# Mutating a nanobody against an archaeal metallopeptidase domain protein

The target was an archaeal protein annotated as containing a putative phage metallopeptidase domain. The binding site spanned helices near both ends of its sequence, plus neighboring loops. Nothing was tested at the bench: all structures and binding outcomes here were computed.

Target sequence: MVKYVEAEDVCCLINVIVHFLHDNFKHIDLNRIKCFRSIGSKSYAYARIHGLPRIWIKALGIKPMYIVEVLSERYDPLNIEDKIQVLIHELLHIPYRFSGGLRPHGKYVNKKTIHKLYGLFVERGGLEFLLRDKHCI

Starting nanobody: QVQLQESGGGLVQPGGSLRLSCAASGSTGSIYSAGWYRQAPGKQREPVAISPTADFTLYAEPVKGRFTISRDNAQNKVYLQMNSLKPEDTAVYYCWLYLEDEPEYSWGQGTQVTVSS

Residues are numbered sequentially along each chain, without an antibody numbering scheme. Each variant was built on the best design so far, the incumbent, and compared with it.

## 1. F56Y + Y98V

The predicted interface for F56Y + Y98V was about as good as that of the starting design, which stayed the incumbent. In CDR2, tyrosine rested against target C12 and N15 just as phenylalanine had. In CDR3, valine kept target H22 but lost its hold on H19. The binder's W96 took over from Y32 against H22 and added a hydrogen bond, perhaps compensating.

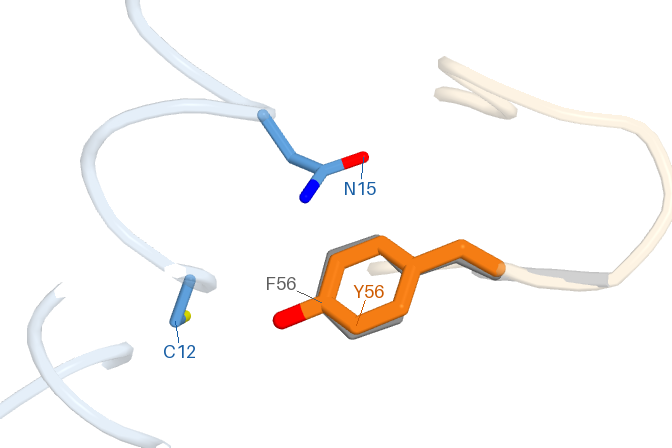
F56Y beside target C12 and N15, with the old side chain gray, the new one orange and target residues blue. Dashes in these pictures mark polar contacts in a single prediction; the description keeps to bonds found in a majority of the models.

## 2. G35L + L99K + E102S

In the model, G35L + L99K + E102S seemed to hurt binding badly. The original residues only grazed target H19, H22 and K26, respectively, yet the variant had no reliable pose. Leucine may have crowded H19 where CDR1's glycine left room, though no mutation was isolated.

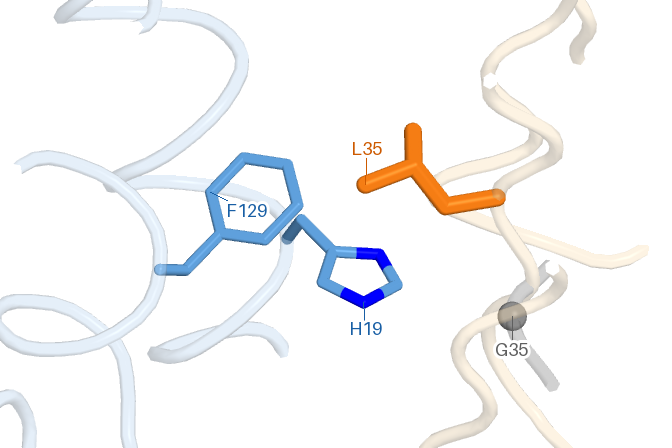
G35L with target H19 and F129.

## 3. L58A + Y59W

The L58A + Y59W variant was predicted to lose much of its affinity. In CDR2, L58 had nestled against target F129 and H135, while Y59 made a backbone hydrogen bond to H135. No convincing pose remained. Alanine may have left a hydrophobic gap, or tryptophan may have displaced the backbone.

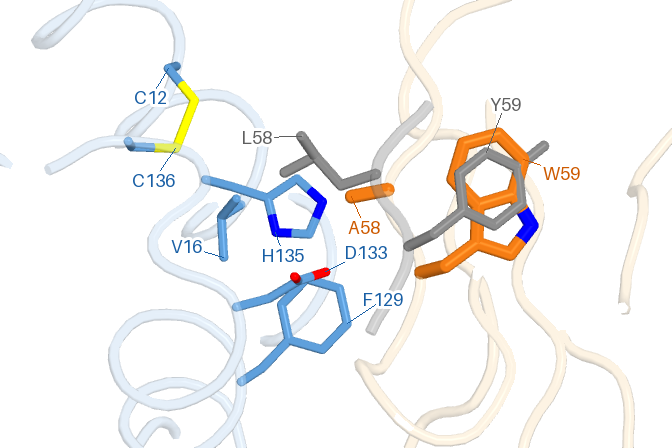
L58A + Y59W with target residues including F129 and H135.

## 4. I50L

I50L probably left the binder holding the target far less tightly, according to the model. This CDR2 isoleucine had sat against target H19 and F129, and the leucine version could not be placed with confidence. The two side chains are isomers that branch differently, so shape apparently mattered beyond hydrophobicity.

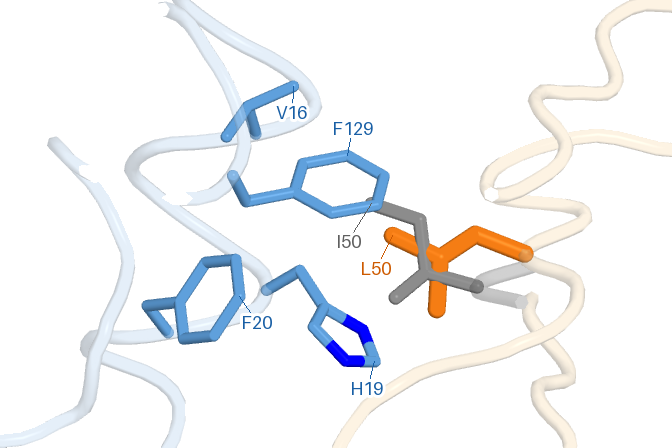
I50L among target V16, H19, F20 and F129.

## 5. I50K + F56H + Y98Q

As modelled, I50K + F56H + Y98Q made the binder far inferior to the incumbent. More polar side chains replaced those covering target H19 and F129, C12 and N15, and H19 and H22, and no dependable pose emerged. Burying lysine's charge was a plausible cost, but the effects could not be separated.

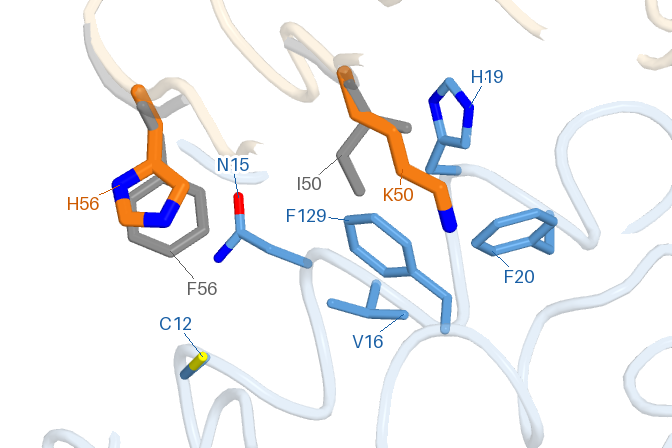
I50K and F56H, laid onto the earlier design's pose, near target C12, N15, H19 and F129.

## 6. Y32W

With Y32W, the computed interface likely matched the incumbent's. The CDR1 tyrosine had leaned on target H22 and hydrogen-bonded to the backbone of I28, whereas tryptophan lay against K26. The exchange looked even, and the mutation was not kept.

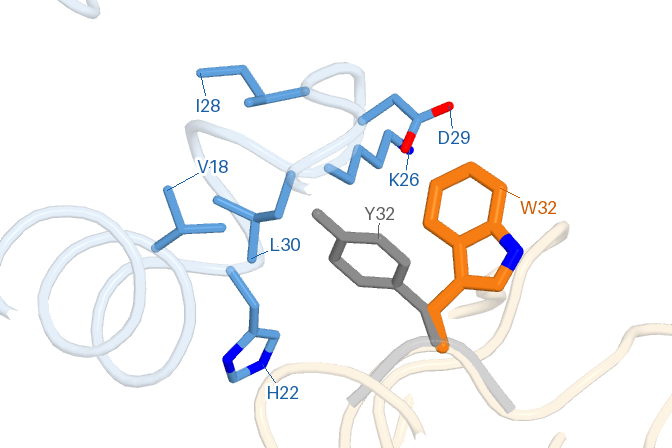
Y32W near target H22, K26 and I28.

## 7. P52Y

P52Y appeared very damaging to predicted binding. The compact CDR2 proline had fitted against target N15 and H19, and tyrosine gave no trustworthy pose. Its ring may have been too large, or the loop may have needed proline's rigidity.

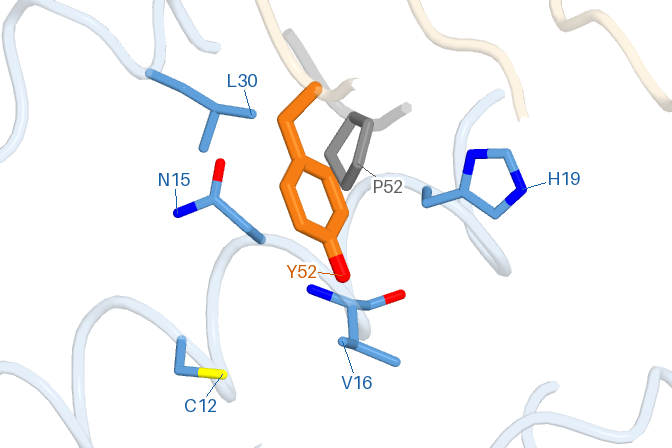
P52Y with target residues including N15 and H19.

## 8. S33N

The S33N variant gained predicted affinity and became the incumbent. Serine in CDR1 had hydrogen-bonded to target H19. Asparagine kept that bond, reached the H19 backbone too, and pressed against the residue, probably thanks to its longer amide side chain. Nearby, the binder's Y98 shifted from H19 to K26, and W96 replaced Y32 against H22.

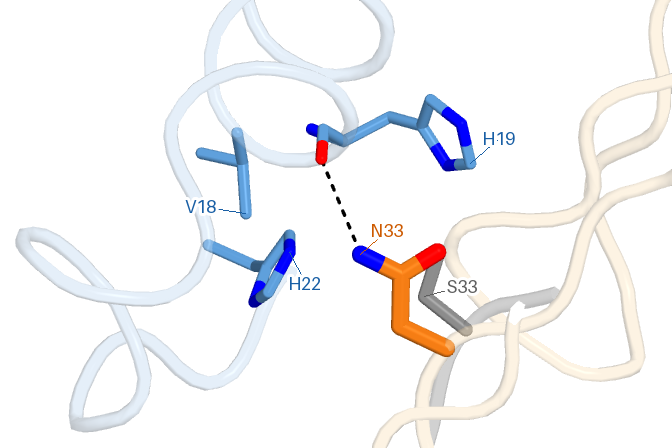
S33N with target V18, H19 and H22.

## 9. D55T + Y105G

By prediction, D55T + Y105G probably tightened binding, and both were carried forward. Position 55 in CDR2 only brushed target N31 before and after. In CDR3, Y105 had lacked a stable contact, while glycine just reached target H22. The binder's Y32 gained hydrogen bonds to the F25 and K26 backbones, though I50 lost some packing. Removing the tyrosine may have let CDR3 settle closer, but neither mutation was tested alone here.

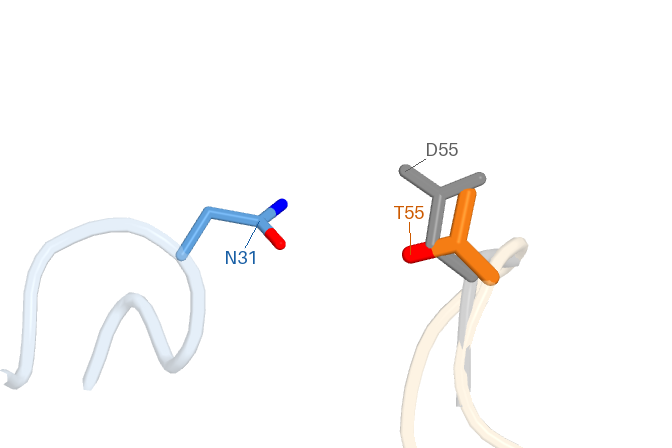
D55T beside target N31.

## 10. N33L + Y98L + E102A

N33L + Y98L + E102A presumably made a much poorer binder than the incumbent, judging by the model. N33 had bonded to target H19, Y98 had covered H22 and K26, and E102 had made a backbone hydrogen bond to K26. The variant had no credible pose. Leucine's inability to replace the N33 hydrogen bond was one possible cause.

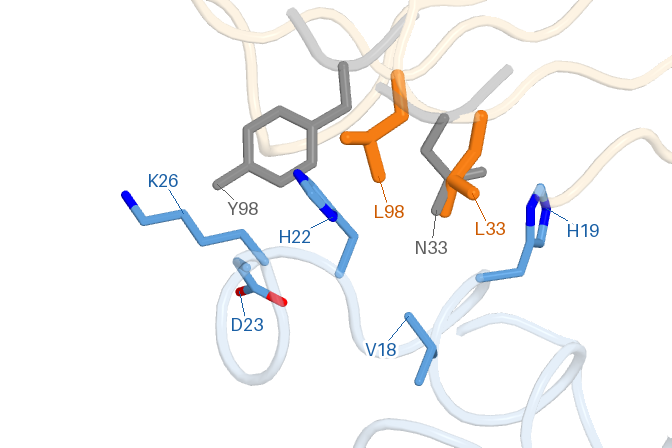
N33L and Y98L near target H19, H22 and K26.

## 11. E100S

The modelled interface for E100S was likely better than the incumbent's, and it took over. This CDR3 position lost its backbone hydrogen bond to target K26, and the binder's Y32 lost its contacts with F25 and K26. G105 did gain a backbone hydrogen bond to H22, but the contacts did not readily explain the improvement.

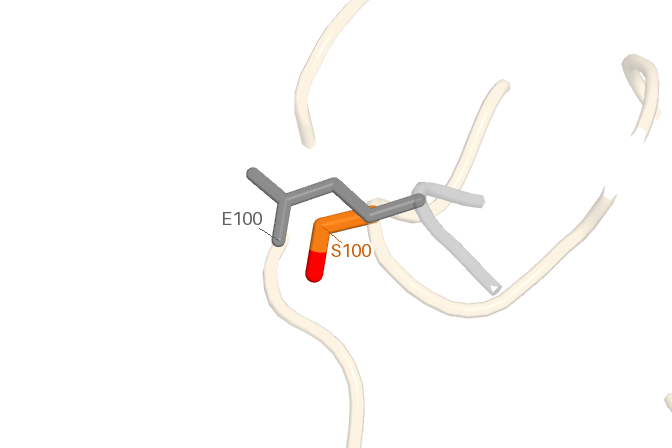
E100S, with no target residue close enough to be drawn.

## 12. Y32W + Y98L + E104S

Y32W + Y98L + E104S seemed to help computed binding, and all three were kept. Tryptophan lay against target K26, where Y32 no longer had a lasting contact. Leucine kept K26 but released H22, and serine in CDR3 skimmed D23 as well as H22. The binder's S100 gained a backbone hydrogen bond to K26. Covering lysine's hydrocarbon stem or removing a negative charge near D23 could each have contributed.

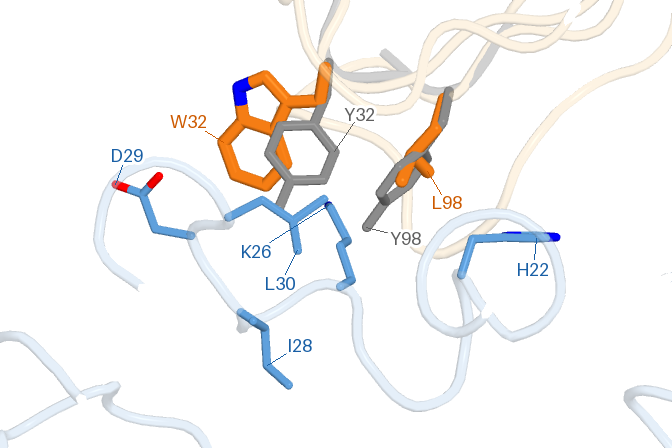
Y98L and Y32W near target H22, K26 and I28.

## 13. W32Y + S104D

The W32Y + S104D variant roughly kept its predicted affinity, so the incumbent stayed. Either aromatic ring rested on target K26. Aspartate went beyond serine's light touch, hydrogen-bonding to target H22, but it also pressed against the like-charged D23, and the binder's G105 lost its bond to H22. Gains and costs may have cancelled.

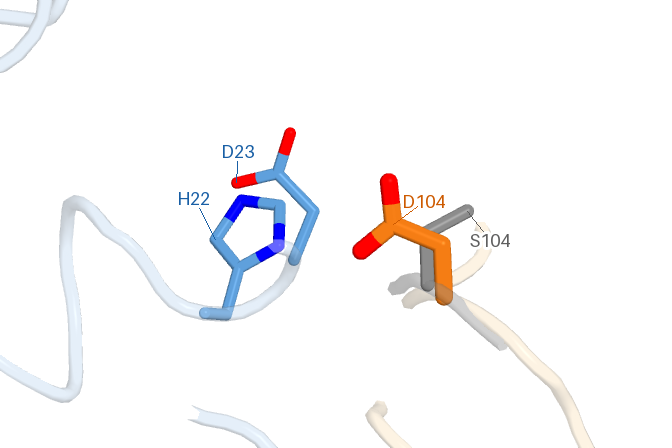
S104D beside target H22 and D23.

## 14. F56M + L99D

F56M + L99D probably loosened binding greatly, going by the prediction. F56 had covered target C12 and N15, L99 had only grazed K26, and no reliable pose survived. Flexible methionine may have been a poor substitute for a flat ring, or aspartate may have disturbed CDR3.

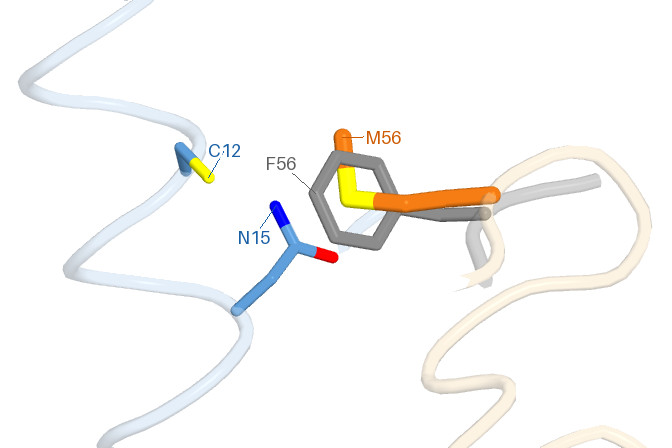
F56M beside target C12 and N15.

## 15. G105Y

Restoring tyrosine with G105Y left the modelled binder far behind the incumbent. Glycine's backbone hydrogen bond to target H22 vanished, and tyrosine found no lasting partner. The binder's W32 and S100 also lost K26, and P52 lost H19. This suggested that the closer fit of CDR3 depended on glycine's small size or flexibility.

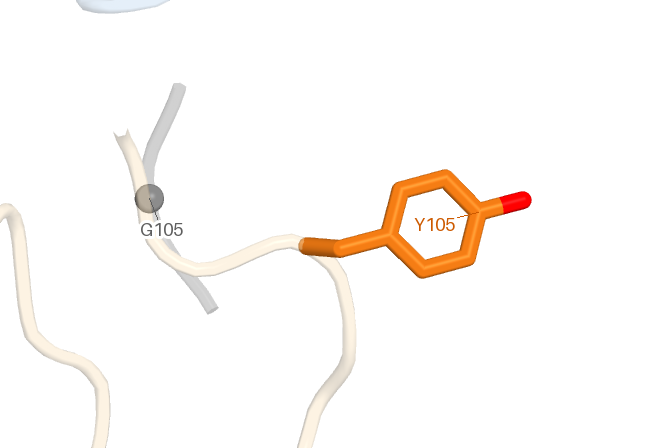
G105Y, with the old binder laid onto the new pose and no target residue close enough to be drawn.

## 16. N33I

The predicted interface for N33I was much worse than the incumbent's. Asparagine had both touched and hydrogen-bonded to target H19, whereas isoleucine yielded no confident placement. Together with the serine, asparagine and leucine results, this pointed to a need for a small hydrogen-bonding side chain.

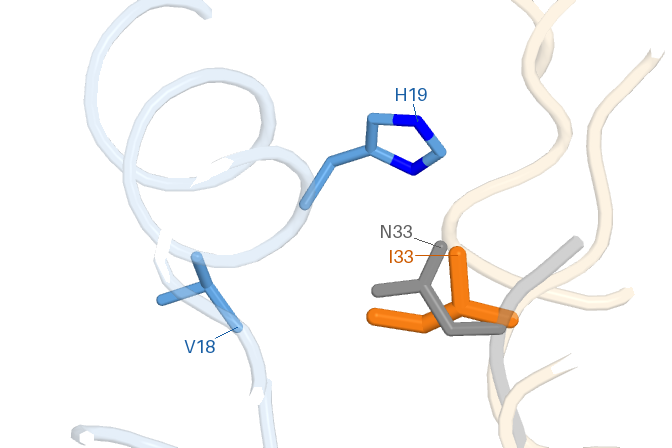
N33I, laid onto the earlier design's pose, with target V18 and H19.

## 17. W32R

W32R seemed to harm modelled binding severely. Tryptophan had rested on target K26, and arginine left no dependable pose. It probably set one positive charge against another, where both neutral aromatics had been tolerated.

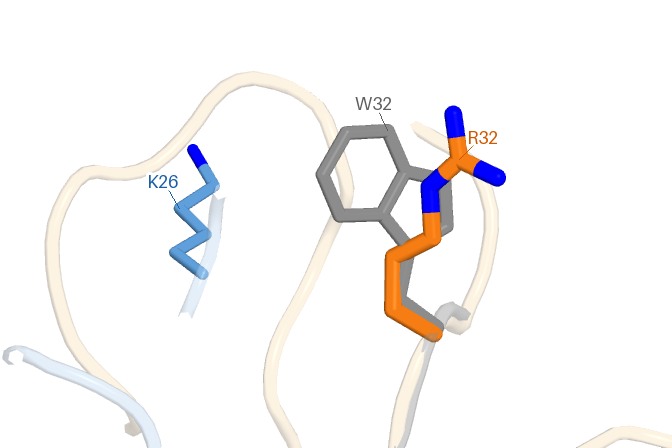
W32R, laid onto the earlier design's pose, beside target K26.

## What this target wants from a binder

Variant 12 was the best overall, carrying Y32W + S33N + D55T + Y98L + E100S + E104S + Y105G. It was predicted to bind far better than the start, with a confidently modelled interface.

Final nanobody: QVQLQESGGGLVQPGGSLRLSCAASGSTGSIWNAGWYRQAPGKQREPVAISPTATFTLYAEPVKGRFTISRDNAQNKVYLQMNSLKPEDTAVYYCWLLLSDEPSGSWGQGTQVTVSS

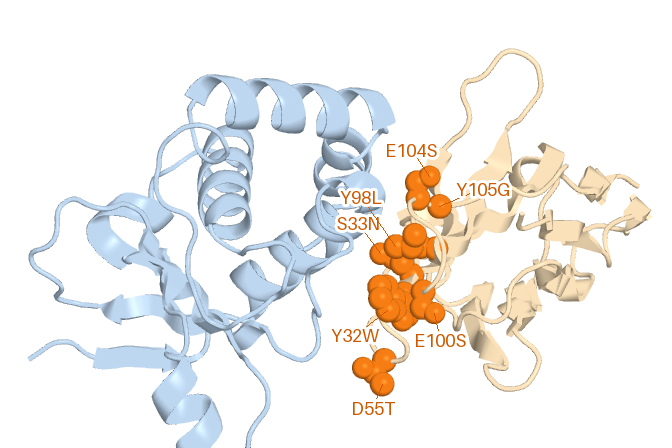
The final complex, with the target pale blue, the binder pale orange and side chains that differ from the start as orange spheres.

The predictions favored a close fit around target H19: hydrogen bonds from the binder's N33 and Y37, with I50, P52 and W96 packed against it. On the adjoining surface, they favored keeping an aromatic at binder position 56 over target C12 and N15, and L58 against F129 and H135. The binder's P47 against F20 and F129, its E46 salt bridge to R132 and its E61 backbone bond to D133 all persisted, though none was tested by mutation.

Around target K26 and H22, the predictions favored a neutral aromatic at binder position 32, serine at 100 and glycine at 105, with the CDR3 backbone supplying hydrogen bonds. They argued against a hydrophobic side chain at 33, a positive charge at 32, bulky tyrosine at 52 or 105, and even the modest change from isoleucine to leucine at 50.